Substitutions in a minibinder against UPF0102 protein IAB75_06975

The target is UPF0102 protein IAB75_06975, from Cryptobacteroides.

Target sequence: MEDRRHNSGRVGRNGEDLSCRYLIGLGHTVIDRNWRAGHLEIDIVSIDGNGIHFVEVKSRTVPFEAPPQESVTRSKQKKLYDAARRYLAGKGSRLSGDMECHFDIISVIFGRDRADIKFFPDAFIPGL

Starting binder sequence: MDEELAKESFERLKQYALEGKIDPMLAYEAAENIGLGKEFIEFARENYEKFKDFEEIRELLKQ

Folding the sequences together gives this model.
């Protein structure tokens, strides 16, 4: 008898782990994960030659489903932007001050025998 | 994360800390996240002259 209640935390954690591996393979260095300050959250903070990346991970476990949307609502865009500002004022102050900021999305879809990962760099540009 | 990806990420963390792009304490925290915190401490000791002006690093190395 299959347990119908897979914990969404387990799927999200697996998707985040895969996303970190994917980013490292692209030449990123992951410097933080699951950062929180109050209600503000950042799934992954990484750096590469283009600067600092604030990454939102979207994951699902389904056999056949359209991939998660590459975009986020304006409300979620603002939350991630506010989170990035808070991060940069705190921990991120330990980074070189001239790093350009990027807001990225990773879509992870778990199929039966593989996971499909899609990376959407600069999925939105805050304040524009 | 497999050992090869962790080692690759660790080499980049060390390089960024040496270049001054990230503070060595942030690099240490990142190294701990991939299970290589002890290795970062050894690295920081081997490069003490580079990092000695960071008070938090001096405190870390007392452990």
């Amino acid at each position: 008898m299959e347990d119908r209640r897979h914990n969404s935390g387990r799927v999200g954690r697996n998707g985040e782990d895969l996303s970190c591996r994917y980013l490292i393979g692209l030449g990123h260095t992951v410097i933080d994960r699951n950062w929180r300050a109050g209600h503000l959250e950042i799934d992954i903070v990484s750096i590469d030659g283009n600067g600092i990346h604030f990454v939102e991970v979207k994951s699902r476990t389904v056999p056949f489903e359209a991939p998660p949307q590459e975009s986020v609502t304006r409300s979620k865009q603002k939350k991630l932007y506010d989170a990035a500002r808070r991060y940069l004022a705190g921990k991120g102050s330990r980074l070189s001050g001239d790093m350009e900021c990027h807001f990225d999305i990773i879509s992870v879809i778990f199929g039966r025998d593989r996971a499909d990962i899609k990376f959407f760099p600069d999925a939105f540009i805050p304040g524009l | 994360m497999d050992e090869e990806l962790a080692k690759e990420s660790f080499e980049r963390l060390k390089q960024y800390a040496l270049e001054g792009k990230i503070d060595p304490m942030l690099a240490y925290e990142a190294a701990e996240n991939i299970g290589l915190g002890k290795e970062f401490i050894e690295f920081a000791r081997e490069n003490y002259e580079k990092f000695k002006d960071f008070e938090e690093i001096r405190e870390l190395l007392k452990q």

All structures and binding effects here are computed predictions, with no experimental measurements behind them.

1. In the starting binder, the first incumbent, L5 on helix 1 rests against target R21 and I24, and binder Y16 against target T29 and I47. What does L5F+Y16Q do?

Prediction: The variant is predicted to bind worse, so the starting design stays. It cannot be placed reliably on the target, and the effect of enlarging one side chain cannot be separated from that of removing the other's ring.

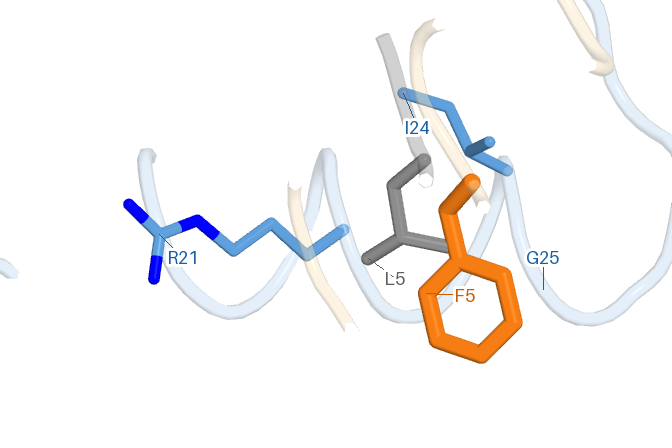
L5F beside target R21, I24 and G25, with the old side chain in gray, the new one in orange and target residues in blue. Here and below, any dashes link polar atoms that lie close in one sampled model; the text counts only contacts that most of the models share.

2. In a binder loop, K21 touches target M99 and shares a backbone hydrogen bond with target S96, while binder I22 meets target L95. How does K21Y+I22E fare?

Prediction: It scores far below the incumbent and is dropped. No dependable binding geometry emerges. A charge beside the target's nonpolar L95 could be costly, but either substitution may be responsible.

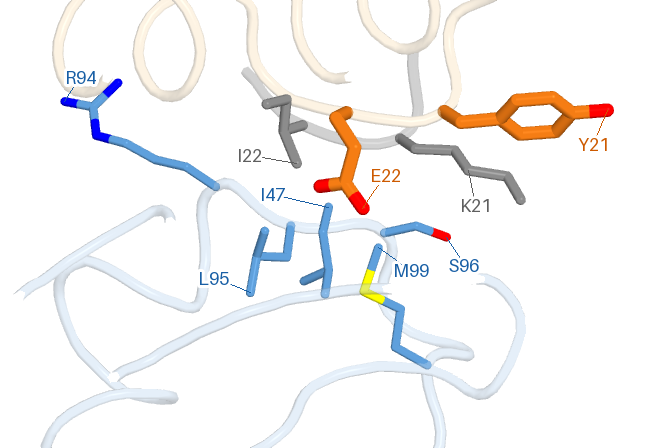
K21Y+I22E laid onto the earlier design's pose, near target I47, R94, L95, S96 and M99.

3. Binder R12 reaches from helix 1 to lie against target G27 and hydrogen-bond to the backbone of target I24 and H28. What follows from R12T?

Prediction: The substitution is expected to hurt, and the binder keeps R12. Threonine only grazes target T29, apparently too short to reach arginine's partners. New links elsewhere do not compensate: a salt bridge from binder D2 to target R21, and a backbone hydrogen bond from binder S9 to target T29.

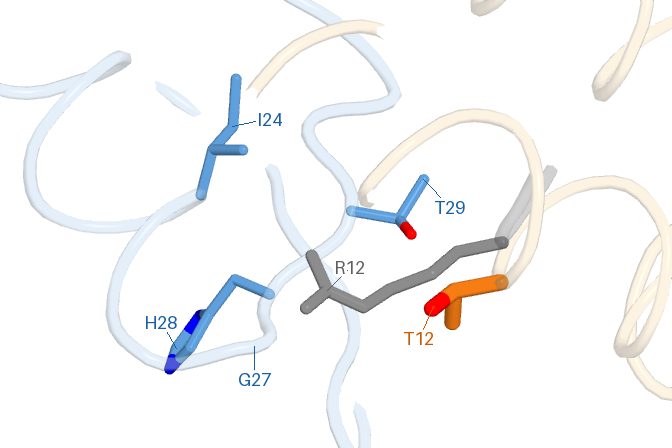
R12T with target I24, G27, H28 and T29.

4. Binder Y16 covers target T29 and I47, and L26 on the binder's helix 2 sits against target R94 and L95. What is the effect of Y16R+L26F?

Prediction: The pair is predicted to be highly damaging and is not kept. Its position on the target is uncertain. Added charge at 16 and added bulk at 26 are both plausible causes.

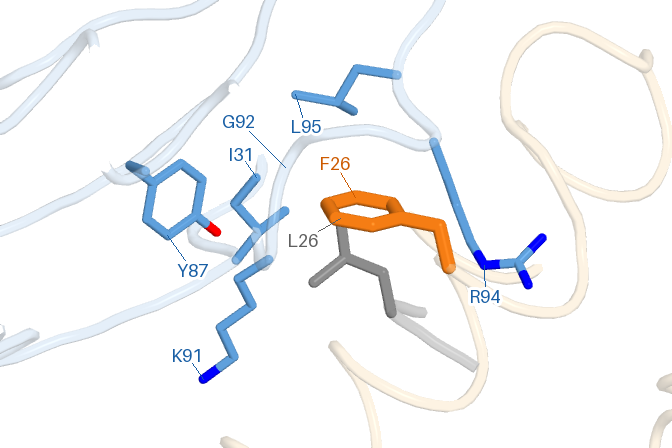
L26F among target I31, Y87, K91, R94 and L95.

5. Binder E8, on helix 1, makes only glancing contact with target I24. Does E8L change anything?

Prediction: This variant is predicted to bind better and becomes the incumbent. Leucine also just brushes target I24, so the contacts do not explain the gain. A nonpolar side chain may simply suit the edge of this hydrophobic spot better than a charged one.

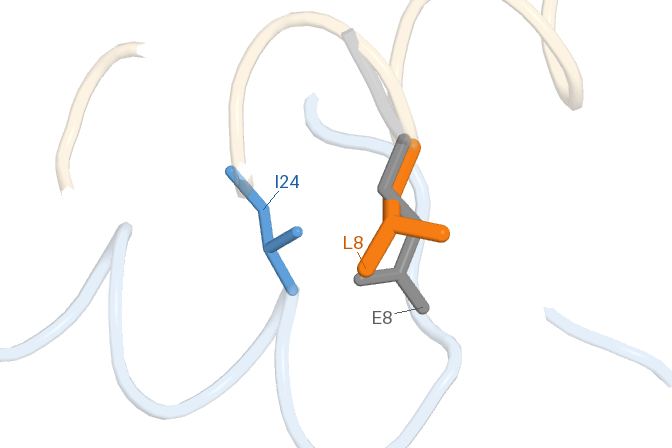
E8L next to target I24.

6. In the new incumbent, binder L26 lies against target K91, R94 and L95. How does L26H compare?

Prediction: It scores below the incumbent, which stays. The histidine touches target I31 and K91 and hydrogen-bonds to target D32 and the I31 backbone, while binder F54 meets target R94. However, binder K21 and D23 lose their backbone hydrogen bonds to target S96 and R94, respectively, and D23 loses its packing there too. The loop's losses may outweigh the new bonds.

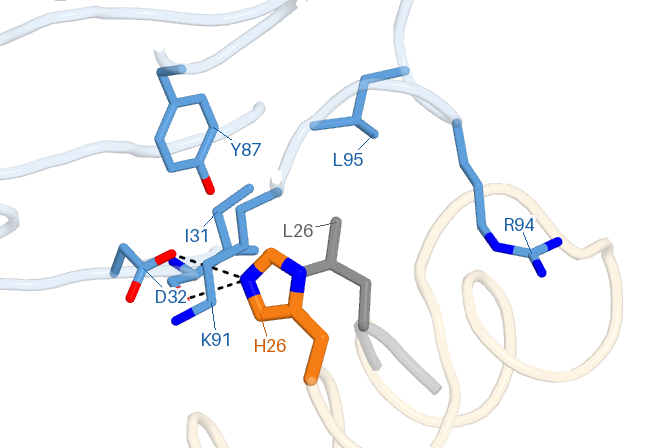
L26H with target I31, D32, Y87, K91, R94 and L95.

7. Binder S9, on helix 1, skims target I24, T29 and V30, while binder E29, on helix 2, forms a salt bridge with target K91. What happens with S9L+E29K?

Prediction: Together they are predicted to be strongly deleterious, and neither is retained. The modelled complex is too uncertain to read. Lysine would face a like charge and leucine might crowd the target's strand, but their effects are not separated.

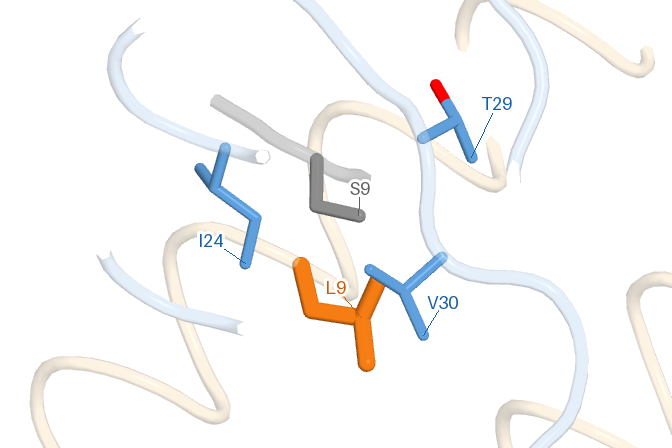
S9L facing target I24, T29 and V30.

8. Binder loop residue D23 holds target R94 through packing, a salt bridge and a hydrogen bond between backbones. What does D23Y do?

Prediction: The variant is predicted to bind far worse and is set aside. It has no reliable placement. Tyrosine cannot supply the negative charge for the salt bridge, and its bulk may also displace the loop.

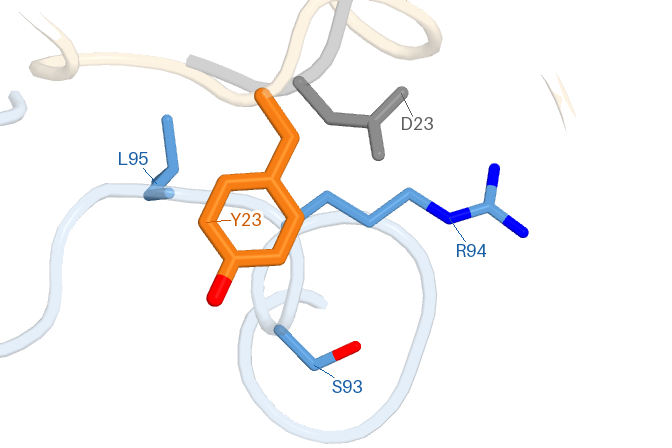
D23Y beside target S93, R94 and L95.

9. Binder L26 still nestles against target K91, R94 and L95. How does L26F fare without an accompanying substitution?

Prediction: Alone, it is expected to hurt greatly, so the incumbent stands. New contacts cannot be assigned with confidence. Since both side chains are hydrophobic, the likely difficulty is the size and rigid shape of the phenyl ring.

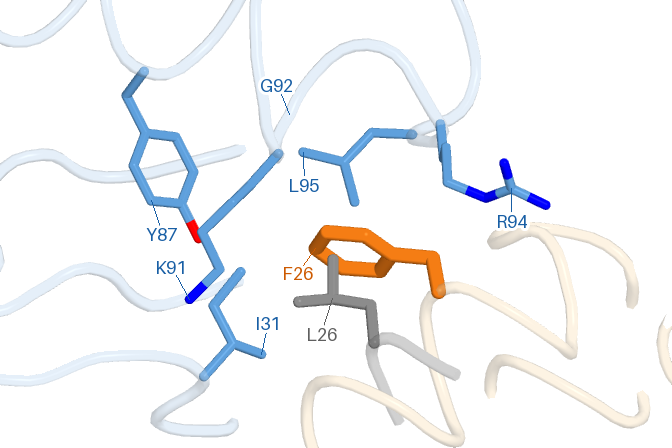
L26F surrounded by target I31, Y87, K91, G92, R94 and L95.

10. Near the binder's N-terminus, D2 forms a salt bridge with target R21, while binder L26 contacts the target's loop at K91, R94 and L95. What comes of D2N+L26R?

Prediction: The variant scores far below the incumbent and is discarded. No trustworthy arrangement is found. Asparagine gives up a charge pair, and arginine brings positive charge toward an already positive loop; either could matter.

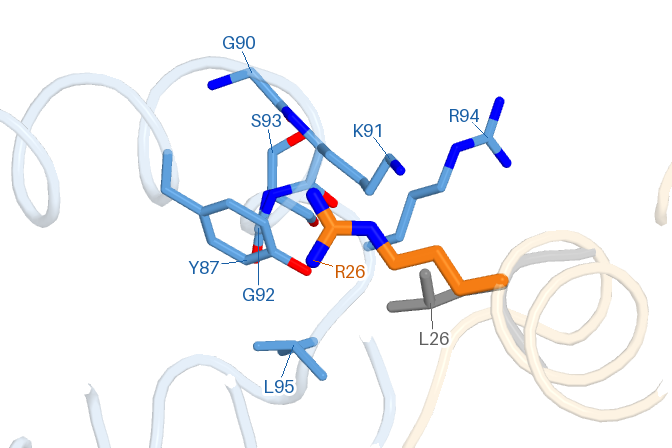
L26R overlaid on the earlier design's pose, near target Y87, K91, R94 and L95.

11. Binder S9 scarcely reaches target I24, T29 and V30, and binder L26 leans on target K91, R94 and L95. What is the effect of S9N+L26H?

Prediction: This variant is predicted to bind far better, and both substitutions enter the incumbent. Binder N9 fits against all three of serine's neighbours and hydrogen-bonds to the backbone of target V30. Binder H26 touches target I31 and K91 and hydrogen-bonds to target D32, Y87 and the I31 backbone. Binder F54 gains contact with target R94, while binder E56 loses its salt bridge there and binder K21 and D23 lose their backbone bonds.

Only S9N distinguishes this from variant 6, so asparagine makes the difference when histidine is present, probably by fastening helix 1 to the target's strand.

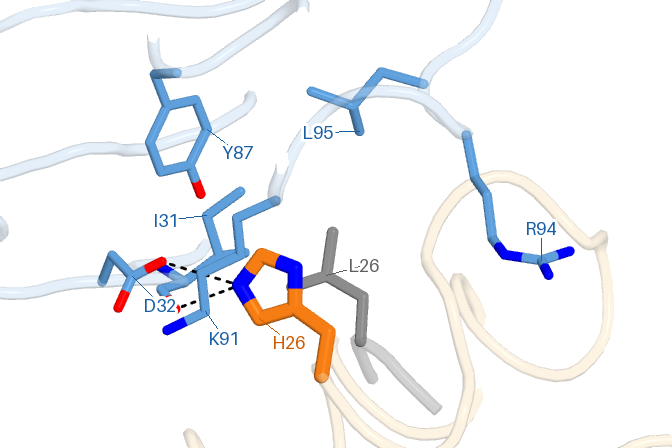
L26H amid target I31, D32, Y87, K91, R94 and L95.

12. Binder N9 now contacts target I24, T29 and V30 and bonds to the V30 backbone. What does lengthening it by one carbon, N9Q, do?

Prediction: The change is predicted to be deleterious, and asparagine stays. Glutamine preserves the hydrogen bond and the contacts with target I24 and V30 but loses packing against T29. The longer amide seems to fit less snugly.

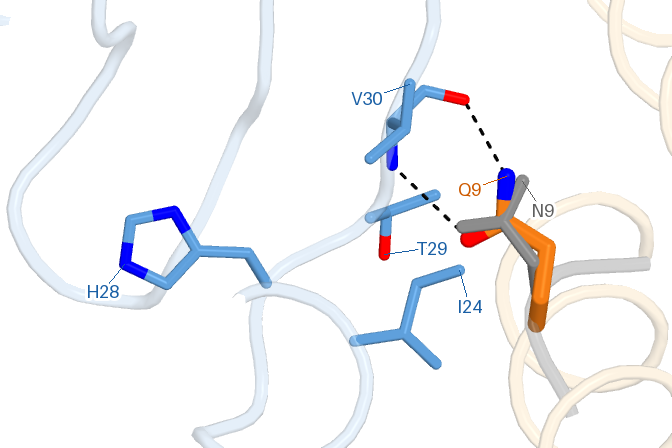
N9Q with target I24, H28, T29 and V30.

13. Binder L13, on helix 1, rests on target T29. How does L13M compare?

Prediction: It is predicted to bind worse and is not adopted. Methionine reaches both T29 and I31 on the target, but binder H26 loses its packing and backbone bond with target I31 and its bond to target D32. The longer side chain may compete with histidine for space.

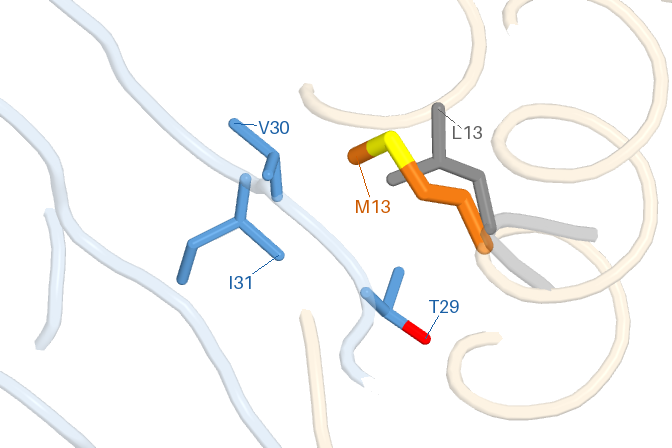
L13M against target T29, V30 and I31.

14. Binder N9 bonds to the target's V30 backbone and touches its I24, T29 and V30; binder Y16 lies over target T29 and I47. What follows from N9M+Y16L?

Prediction: The pair is expected to hurt badly, leaving the incumbent in place. Leucine keeps tyrosine's partners, whereas methionine touches target V30 and R33 without the hydrogen bond. Binder L5 leaves target I24 for target D17 and C20, and at target R94 binder E56 regains its salt bridge as binder F54 loses contact. Helix 1 may have shifted, though this variant cannot assign the cause to one substitution.

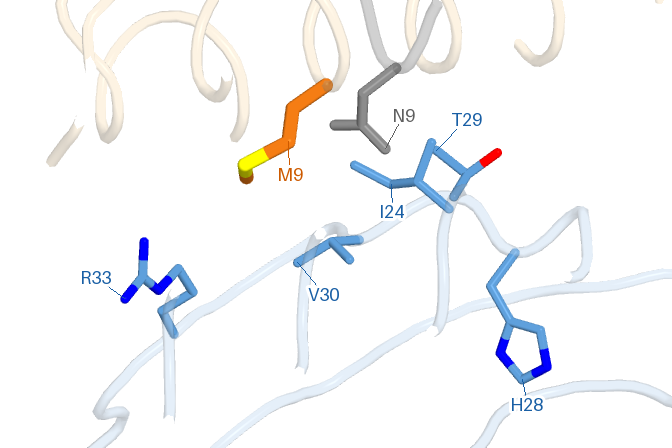
N9M near target I24, H28, T29, V30 and R33.

15. In the incumbent, binder L8 presses against target I24, and binder loop residue I22 against target L95. What does L8I+I22Y do?

Prediction: The combination is predicted to be severely damaging and is rejected. Isoleucine hardly reaches target I24. Tyrosine contacts target I31 and bonds to its backbone, while binder H26 loses those same interactions and its bond to target D32. Competition for the strand is a plausible cause, though looser packing at position 8 may contribute.

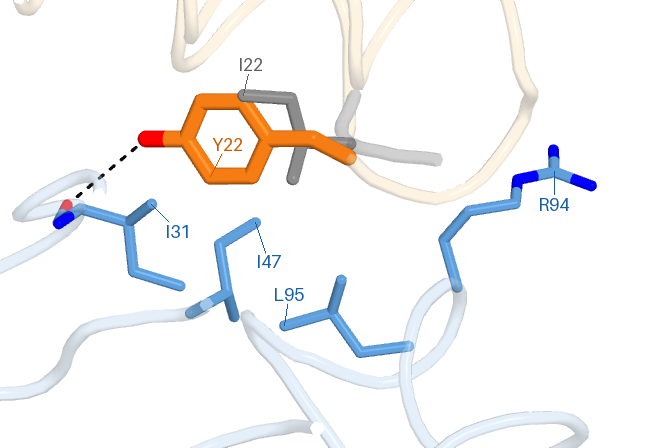
I22Y among target I31, I47, R94 and L95.

16. Binder L5 sits against R21 and I24 on a target helix. How does L5Y fare?

Prediction: The substitution is predicted to be advantageous and joins the incumbent. Tyrosine keeps both partners. Elsewhere, binder K21 recovers its backbone bond to target S96, and binder E56 its salt bridge to target R94, which binder F54 no longer contacts. The broad ring may cover the target's arginine and isoleucine better, although the gain could also come from those distant changes.

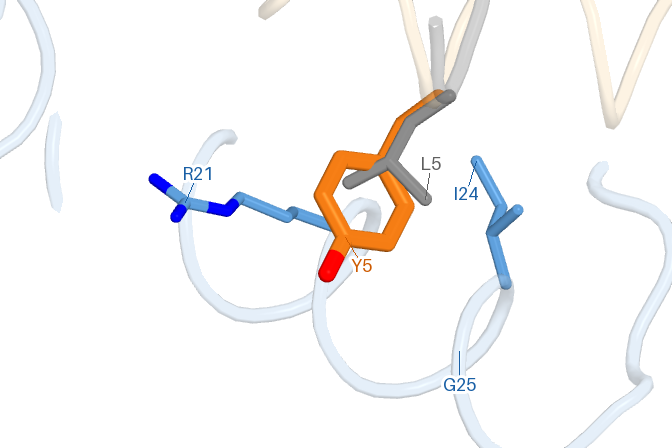
L5Y beside target R21, I24 and G25.

17. Binder Y16 still lies across target T29 and I47. What does Y16L do by itself?

Prediction: It is predicted to be roughly neutral, and the incumbent keeps tyrosine. Leucine touches the same residues, and binder I22 adds contact with target I31. Nonpolar packing appears sufficient here, which points to N9M as the likelier problem in variant 14.

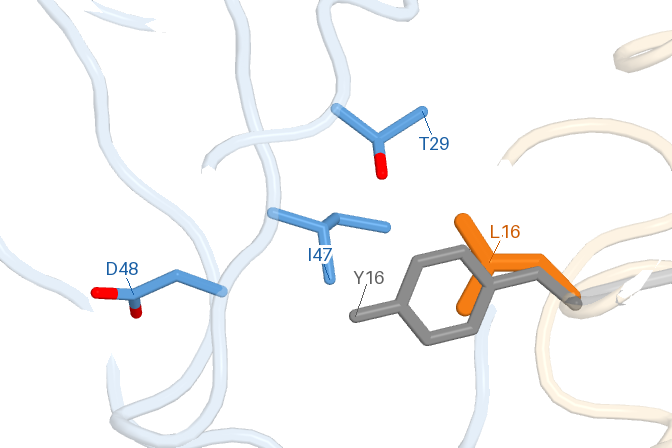
Y16L with target T29, I47 and D48.

18. Binder N9 remains tucked against target I24, T29 and V30, bonded to the V30 backbone. What is the effect of N9Y?

Prediction: The variant scores far below the incumbent and goes no further. Its binding geometry is unresolved. Tyrosine is probably too large for this site and unable to reproduce the short amide's hydrogen bond.

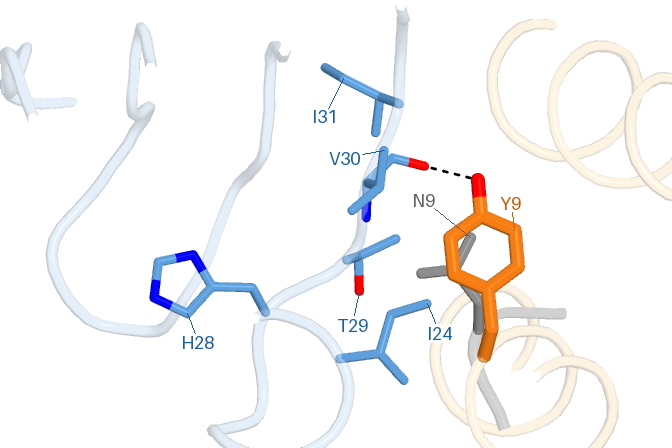
N9Y facing target I24, H28, T29, V30 and I31.

19. What if N9S returns the binder's original serine, replacing the amide that contacts target I24, T29 and V30 and bonds to the strand's backbone?

Prediction: The reversion is predicted to bind far worse, so asparagine is retained. Serine only brushes those residues and lacks the bond. Binder L8 also loses its packing against target I24, and binder E56 its salt bridge with target R94, suggesting that asparagine helps seat the wider interface.

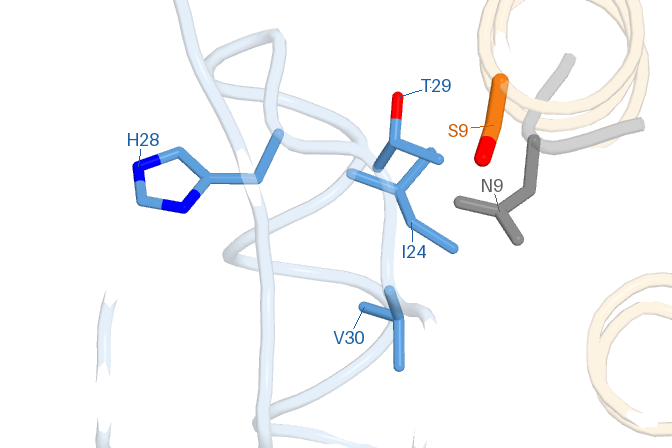
N9S near target I24, H28, T29 and V30.

The best design overall is variant 16, which carries L5Y+E8L+S9N+L26H. It is predicted to bind far better than the starting design, and its interface is modelled with confidence.

Final binder sequence: MDEEYAKLNFERLKQYALEGKIDPMHAYEAAENIGLGKEFIEFARENYEKFKDFEEIRELLKQ

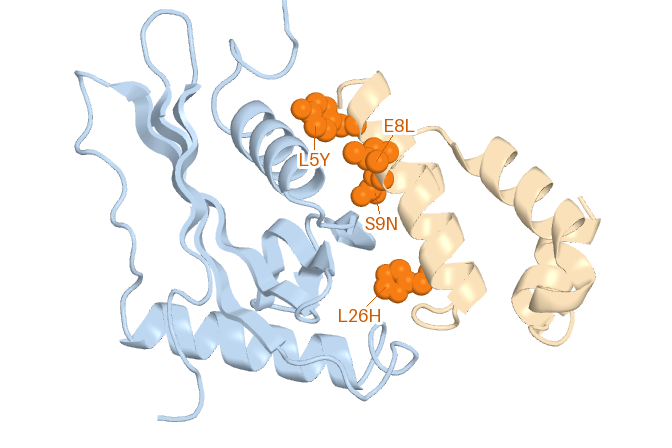
The whole final complex, with the target in pale blue, the binder in pale orange and the side chains that differ from the start as orange spheres.

The predictions favor a binder that hydrogen-bonds to the target's exposed backbone with side chains of suitable length. The clearest preference is asparagine at binder position 9, facing target V30: serine appears too short, glutamine too long and tyrosine too bulky. At binder position 12, arginine reaches the backbone of target I24 and H28, which threonine fails to do. Binder H26 bonds to target I31, D32 and Y87, but it features in an improvement only alongside N9, and N9 with L26 is untested.

Around target I24, the predictions favor tyrosine at binder position 5 and leucine at 8. Over target T29, they favor leucine at 13 and accept tyrosine or leucine at 16. Opposite the target's positive loop, the best design keeps acidic side chains: binder D23 and E56 for target R94, and binder E29 for target K91. Of these, only D23 is tested alone.

The changes to avoid are phenylalanine at 26, tyrosine at 23, and larger side chains at 13 or 22 that reach target I31 at the apparent expense of binder H26. Added positive charge at 16, 26 or 29 also looks unfavorable, though that evidence comes only from paired substitutions.